The starting design is a nanobody modelled with its CDR3 loop lying along a strand of the target, a 94-residue sequence from a fungal (leotiomyceta) malate dehydrogenase.

Target sequence: MVKAVVAGASGGIGQPLSLLLKNSPLIDELALYDVVNTPGVAADLSHISSRAKISGHLPANDGAKAAFKDADIIVIPAGIPRNGDLLPMQRAPL

Starting design: EVQLVESGGGLVQPGGSLRLSCAASGFTFDLGVYYWVRQAPGKGLEWVATIINLFDEIYYVDSVKGRFTISRDNAKKSLYLQMNSLRAEDTAVYYCARSKIILFGEPDPTGLFDYRGQGTLVTVSS

Structure prediction before any mutation:
């Protein structure tokens, strides 16, 4: 079972990325995370007849923890601020 | 558990060719973002090429465009770098690297590697 996450999913780049991933045959679970709107984005994309089961997550009620749990791949649109509030997972240095 | 192992490095004359290989194990090869980076003697790491399986995207640093080709074989879980028209400045230890974090729209990984191999030395010299 393969889980993908889109962080920043409600933005102008995040929504098309979420659509591309929803259509991927490689993904079983797609979690959308942003500070606003992800339940609505997920609801819209849930109408696509494809393999991935989609969910929308907001920061409330430990939503980031739920969104990123067991993620196999995390897609972040370029230009998203890399602070702890939106993106709690930090890059490892080389 | 996750391993990346580079091979194919060696000594080659200017204008020559080499093909580097990177064998991956311990994860789903089809989903990651894979990179070739290199480190010349006394220098920092330089990004060379990126392949993003999920989006069918390939990117190169300008200095290698038209000379290097990144590719993959999903059945063999292997990443390749075909290097043609080699120059002295291509001398470096070459590393393959992987990240599960994809910065869409940013081909240079900016230090997002979660795994890196041991490296394979390429020397371009007369």
């Amino acid at each position: 079972m393969v889980k993908a996450v889109v962080a920043g999913a409600s933005g102008g780049i995040g929504q098309p990325l979420s659509l591309l991933l929803k259509n991927s045959p490689l993904i079983d679970e797609l979690a959308l995370y942003d500070v606003v709107n992800t339940p609505g984005v997920a609801a819209d994309l849930s109408h696509i007849s494809s393999r991935a089961k989609i969910s929308g997550h907001l920061p409330a009620n430990d939503g980031a923890k739920a969104a990123f749990k067991d993620a196999d791949i995390i897609v972040i649109p370029a230009g998203i601020p890399r602070n702890g509030d939106l993106l709690p997972m930090q890059r490892a240095p080389l | 558990e996750v391993q990346l192992v580079e091979s194919g490095g060696g000594l080659v004359q200017p204008g020559g060719s080499l093909r580097l290989s990177c064998a991956a194990s311990g994860f789903t090869f089809d989903l990651g973002v894979y990179y070739w980076v290199r480190q010349a003697p006394g220098k920092g790491l330089e990004w060379v090429a990126t392949i993003i399986n999920l989006f069918d995207e390939i990117y190169y640093v300008d200095s290698v465009k038209g000379r290097f080709t990144i590719s993959r074989d999903n059945a063999k879980k292997s990443l390749y770098l075909q290097m043609n028209s080699l120059r002295a400045e291509d001398t470096a230890v070459y590393y393959c690297a992987r990240s599960k974090i994809i910065l869409f729209g940013e081909p240079d990984p900016t230090g997002l590697f979660d795994y890196r191999g041991q490296g394979t030395l390429v020397t371009v010299s007369s």

Both chains are numbered sequentially, without an antibody numbering scheme. Binder K100, I102 and F104 form backbone hydrogen bonds with target I74, I76 and A78, much as neighbouring strands do in a sheet. In CDR2, L54 and F55 cover a greasy patch around target L17 and L21, while L31 of CDR1 rests on target V2 and L26. Farther along CDR3, L112 and F113 reach target R91 and L94. All structures and outcomes here are computed predictions, and none comes from an experiment.

What does D30I+R98Y do, given that binder D30 only grazes target L26 and binder R98 only grazes target D72?

Predicted binding stays about the same, and the starting design remains the running best. Both new side chains are as peripheral as the old ones, which probably explains why removing their charges matters little.

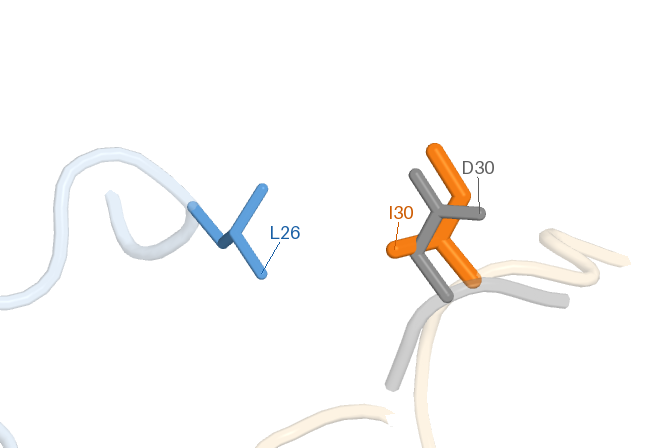
D30I beside target L26, with the old side chain gray, the new one orange and the target residue blue. In every panel, a dashed line is a polar contact in that particular model; the description keeps to bonds found in a majority of the models.

Binder E106 brushes target A78, and binder F113 rests on target L94. How does E106Y+F113I fare?

It makes no real difference to predicted binding and is set aside. The pose shifts and Y106 settles against target A78, but I113 has no steady partner and binder L112 leaves target R91. Gain and losses may cancel.

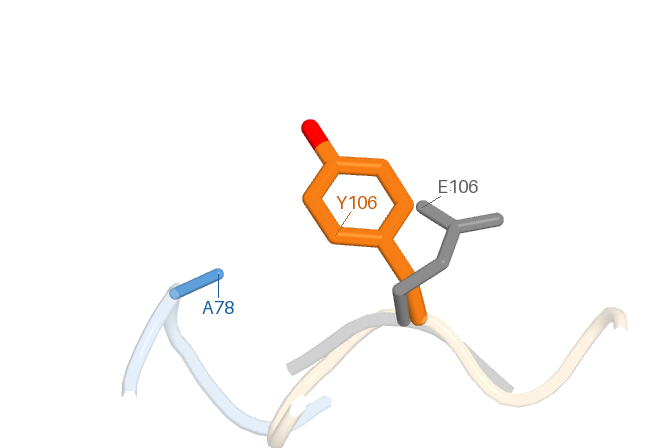
E106Y near target A78, with the old binder overlaid on the new pose.

Binder K100 hydrogen-bonds to the backbone of target A71, leans on target D72 and pairs its backbone with target I74. What follows from K100P?

The mutation is predicted to diminish binding and is dropped. No reliable pose emerges, so contacts cannot explain the result, though proline's rigid ring may suit this end of the paired strand poorly.

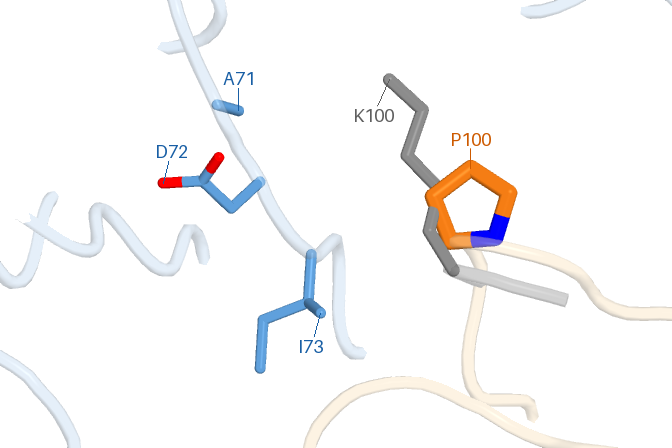
K100P with target A71, D72 and I73.

What about K100F+F104L, which replaces that lysine along with a phenylalanine that touches target I13 and L17 and pairs with the backbone of target I76 and A78?

This candidate is also predicted to diminish binding, leaving the starting design in place. Its pose is too uncertain to interpret, and the effects of the two mutations cannot be separated.

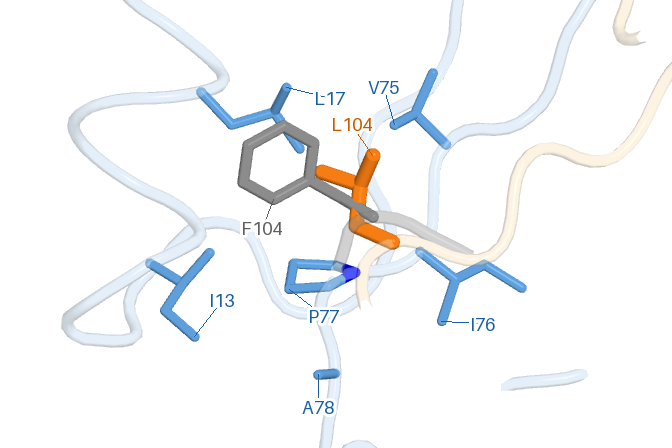
F104L among target I13, L17 and V75 to A78.

Binder L31 sits on target V2 and L26, while binder V33 has no steady target contact. What comes of L31V+V33T?

The pair is predicted to boost binding and becomes the running best. V31 keeps both partners and adds target I73. Elsewhere, binder L54 meets target L26 and binder K100 presses on target I74. A shorter side chain may let CDR1 seat more closely, although T33 could contribute indirectly.

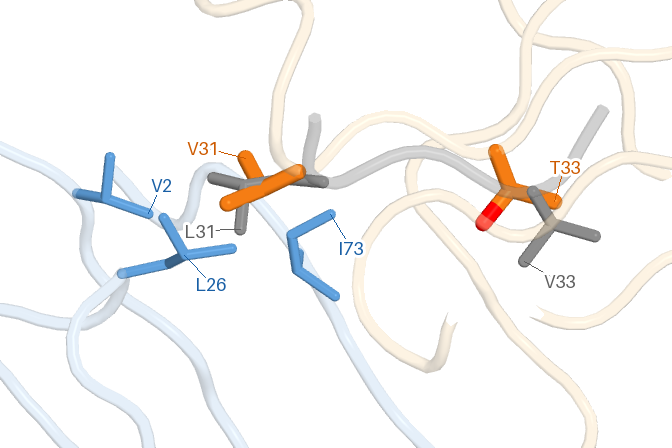
L31V+V33T with target V2, L26 and I73.

In the running best, binder F104 touches target L17 and makes a backbone hydrogen bond with target I76. Does F104P help or hurt?

A boost in binding is predicted, and the mutation is carried forward. P104 nestles against target L17 and V75. The backbone bond goes, as proline has no amide hydrogen to donate, and binder K100 loses a contact with target I73. The compact ring may fit this hydrophobic spot, or stiffen the loop, well enough to outweigh those losses.

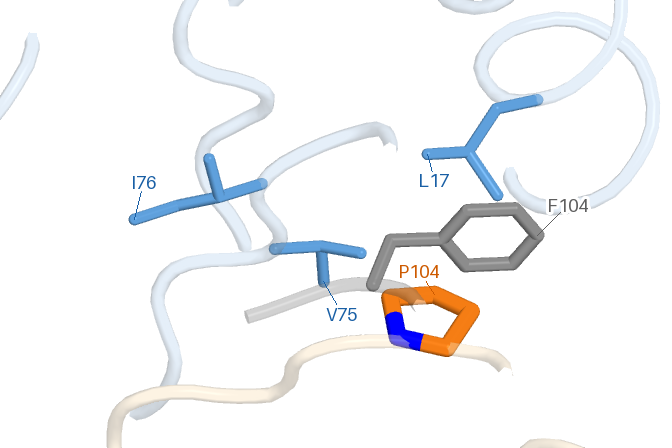
F104P near target L17, V75 and I76, with the old binder overlaid on the new pose.

Binder K100 now lies against target I74 and bonds to the backbones of target A71 and I74. How does K100P do in this setting?

It is predicted to diminish binding, so lysine stays. P100 retains the backbone bond to target I74 but loses the packing there and the bond to A71, while binder D30 gains contact with target L26. A nonpolar ring may be a poor match for the polar surroundings of target D72.

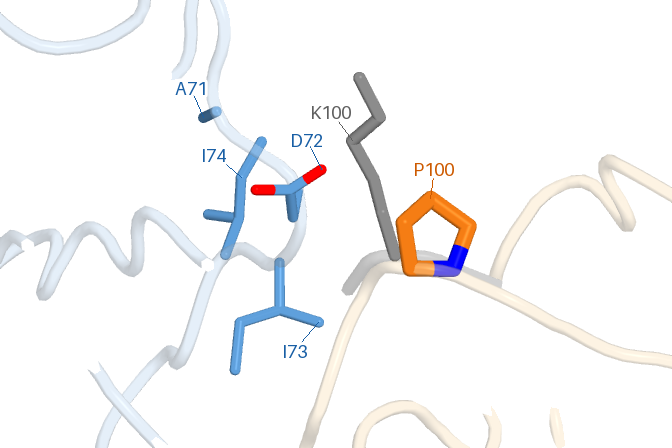
K100P alongside target A71 to I74.

Valine is common in strands. What happens when K100V replaces the same lysine, with its contacts to target A71 and I74?

Binding is predicted to diminish sharply, and the candidate is discarded. Only the backbone bond to target I74 survives. A branched, greasy side chain may be unwelcome here, but the contacts do not explain why it fares worse than proline.

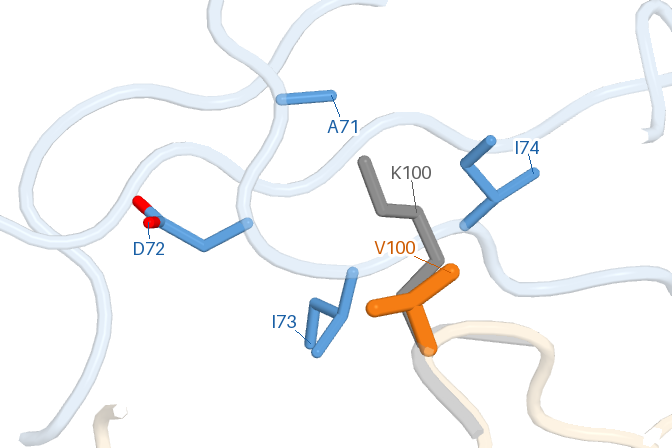
K100V alongside target A71 to I74.

Binder T28 touches target D72, and binder E106 has no steady partner. What is the effect of T28N+E106R?

Together they are predicted to boost binding, giving a new running best. N28 merely skims target V2, whereas R106 hydrogen-bonds to the backbone of target I76, P77 and I80. Arginine can donate to backbone carbonyls as glutamate cannot, making it the likelier contributor, though this candidate does not isolate it.

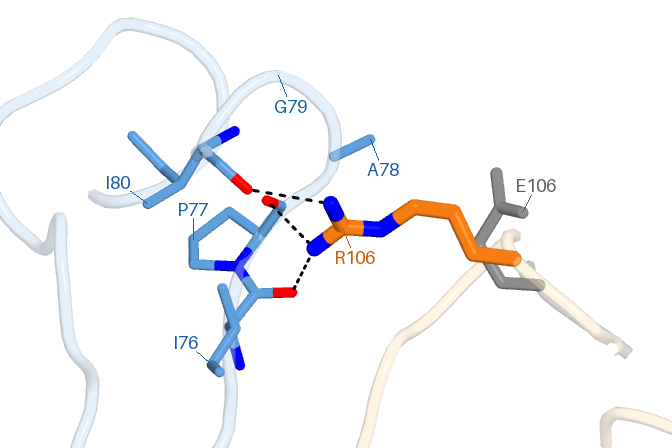
E106R beside the target loop from I76 to I80.

Binder G111 lightly brushes target R91 to L94, and binder K100 still bonds to target A71 and I74. Where does K100P+G111D lead?

The prediction is diminished binding, and neither mutation is kept. P100 holds only the backbone bond to target I74, D111 finds no steady partner, and binder L112 loses target R91. Proline's earlier showing makes it the main suspect.

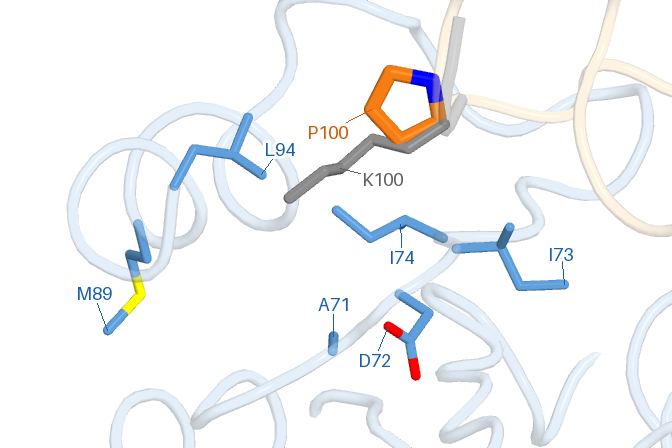
K100P with target A71 to I74, M89 and L94.

How does R106M+P109L fare, when binder R106 bonds to the backbone of target I76, P77 and I80 and binder P109 just reaches target R82?

It is predicted to diminish binding greatly and is rejected. Neither new residue holds a target contact. The pose shifts, with binder L45 and F113 leaving target L94 and binder L112 leaving target R91. Methionine cannot reproduce arginine's hydrogen bonds, and losing the proline may loosen the loop further.

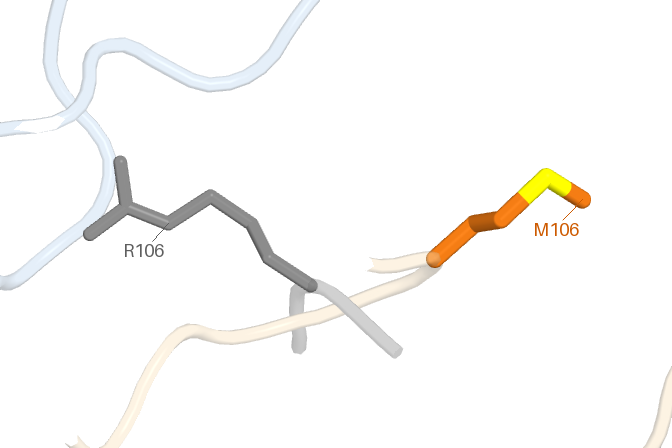
R106M, with the old binder overlaid on the new pose and no target residue near enough to draw.

And R106Y alone, which puts an aromatic ring in place of the arginine bonded to that target loop?

Tyrosine is predicted to diminish binding, so arginine remains. Y106 rests on target A78 without the hydrogen bonds, and binder L45, F55 and L112 lose target L94, V75 and R91, respectively. Packing appears to be a poor substitute for bonding to this loop's backbone.

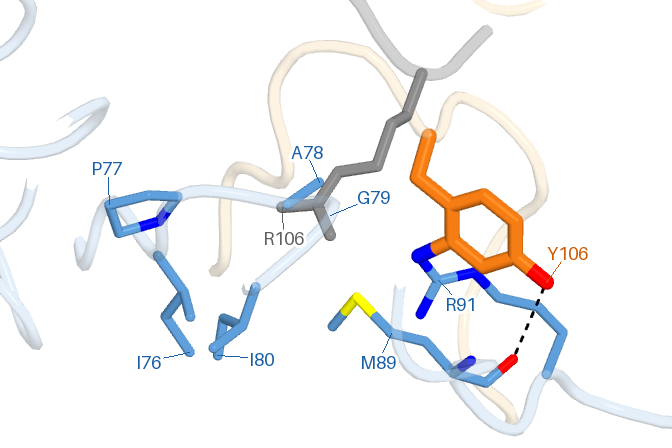
R106Y with target I76 to I80, M89 and R91.

Two binder glycines make only glancing contact, G32 with target I73 and G111 with target R91 to L94. What does G32Y+G111D bring?

This candidate is predicted to boost binding and takes over as the running best. Y32 lies against target D72 and I73 and hydrogen-bonds to the D72 backbone. D111 now packs against target R91 and forms a salt bridge with it, and binder K100 regains target D72. Filling space and pairing charges could both help, and neither mutation can claim sole credit.

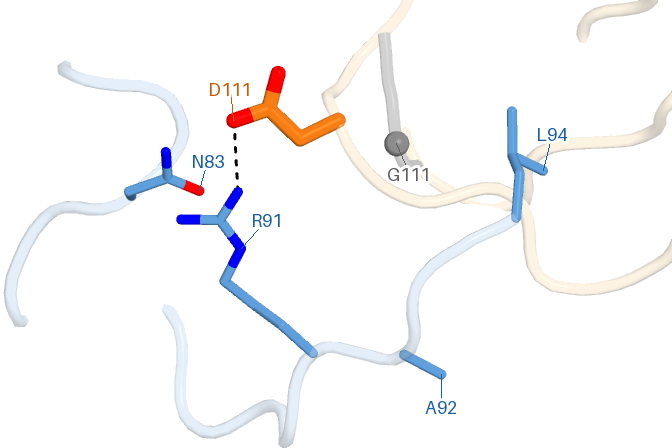
G111D among target N83, R91, A92 and L94.

With binder K100 touching target D72 and bonded to target A71 and I74, what does K100N do?

Predicted binding is essentially unchanged, and lysine is retained. N100 keeps just the backbone bond to target I74, while binder I101 trades target M89 for R91. The A71 bond therefore seems dispensable. Since asparagine is tolerated where proline and valine are not, polarity or shape may matter more.

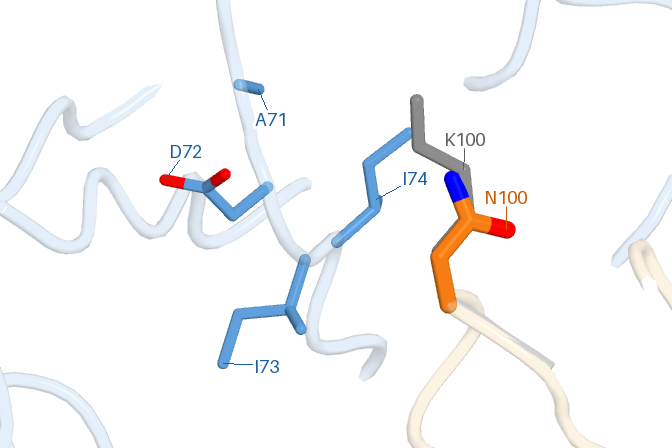
K100N alongside target A71 to I74.

Binder F55 covers target L17, L21 and V75, and binder F113 lies on target L94. What results from F55K+F113Y?

The pair is predicted to diminish binding steeply and is not adopted. K55 scarcely reaches target L20, though Y113 keeps target L94 and adds packing and a backbone bond with target A92. Binder I101 and L112 lose target M89 and R91, respectively. The likeliest cause is the exchange of an aromatic ring for a charge at a hydrophobic patch.

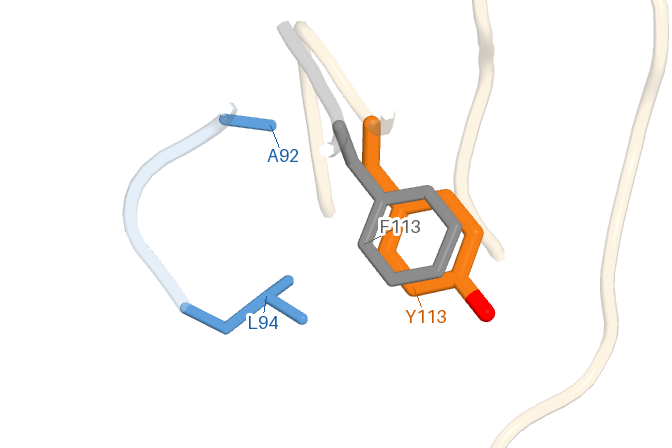
F113Y beside target A92 and L94.

Binder P109 now makes a hydrogen bond through its backbone to target R82, and binder R106 bonds to target I76, P77 and I80. How does R106E+P109G compare?

Diminished binding is predicted, so the running best stands. Neither replacement keeps a steady target contact. Glutamate is ill suited to backbone carbonyls, consistent with the other substitutions for R106, and glycine may add unhelpful flexibility.

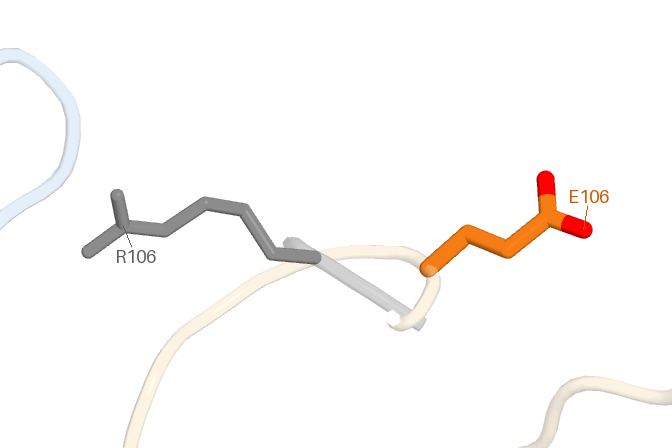
R106E, with the old binder overlaid on the new pose and no target residue within drawing range.

Binder D108 grazes target R82, while binder D111 forms the salt bridge with target R91. What happens with D108I+D111F?

Predicted binding holds roughly level, and the mutations are left behind. I108 has no steady partner, and F111 only skims target L87 and M89. Binder L103, P104 and R106 also lose their links to target R82, L17 and I80, respectively. The contacts do not explain this tolerance, but it suggests that the salt bridge is not essential.

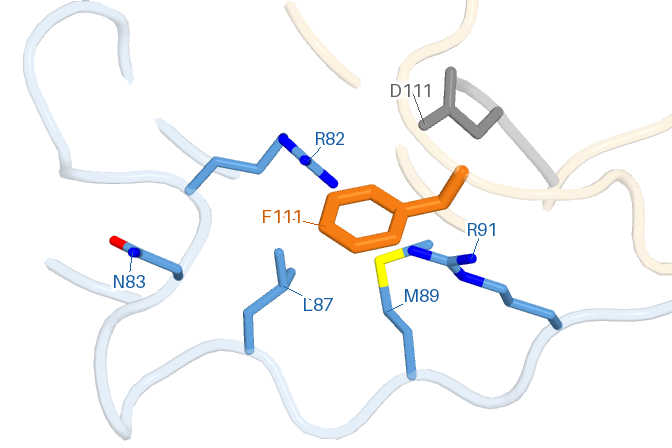
D111F among target R82, N83, L87, M89 and R91.

Binder D30 rests on target L26, and binder F113 on target L94. What does D30G+F113I change?

It leaves predicted binding much as it was, and the running best is kept. G30 makes only faint contact with target L26, while I113 still covers target L94. Binder P109 gains packing with target R82 as binder D111 and L112 lose theirs with target R91. Both mutated positions seem forgiving, in line with their earlier substitutions.

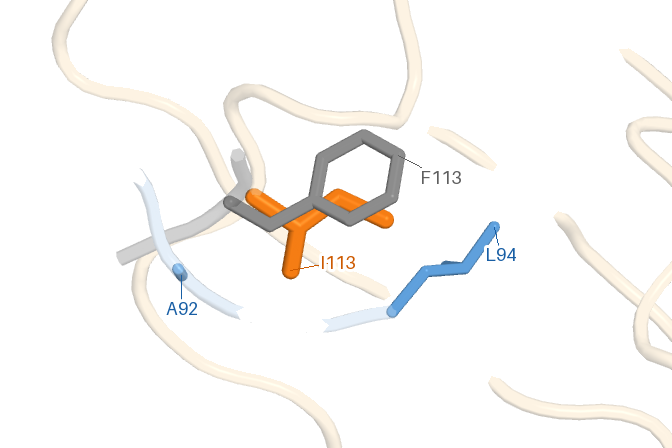
F113I beside target A92 and L94.

The best design overall carries T28N+L31V+G32Y+V33T+F104P+E106R+G111D. It is predicted to bind far better than the starting design, and its interface is modelled with confidence.

Final design: EVQLVESGGGLVQPGGSLRLSCAASGFNFDVYTYYWVRQAPGKGLEWVATIINLFDEIYYVDSVKGRFTISRDNAKKSLYLQMNSLRAEDTAVYYCARSKIILPGRPDPTDLFDYRGQGTLVTVSS

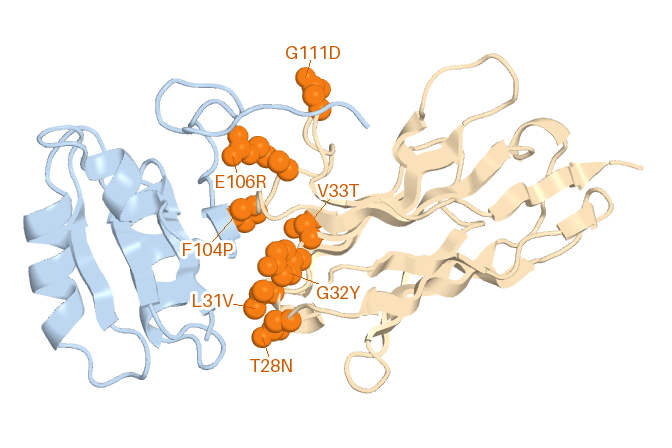
The final complex, with the target pale blue, the binder pale orange and side chains that differ from the start as orange spheres.

The predictions favor a binder that pairs its CDR3 backbone with target I74 and I76, through positions 100 and 102, and covers the neighbouring hydrophobic surface. Binder I101, I102 and L103 line that stretch, while a compact proline at 104 and an aromatic ring at 55 meet the patch formed by target L17, L21 and V75. Position 100 does best with a polar residue, either lysine or asparagine. At 106, arginine is preferred, apparently because it donates hydrogen bonds to the target loop's backbone. In CDR1, valine at 31 and tyrosine at 32 fit around target I73, although each arrived with a second mutation.

The predictions argue against proline or valine at binder position 100, against replacing R106 and, less directly, against a charge at 55. Binder positions 30, 98, 108, 111 and 113 appear more accommodating, even where a substitution removes an attractive-looking contact.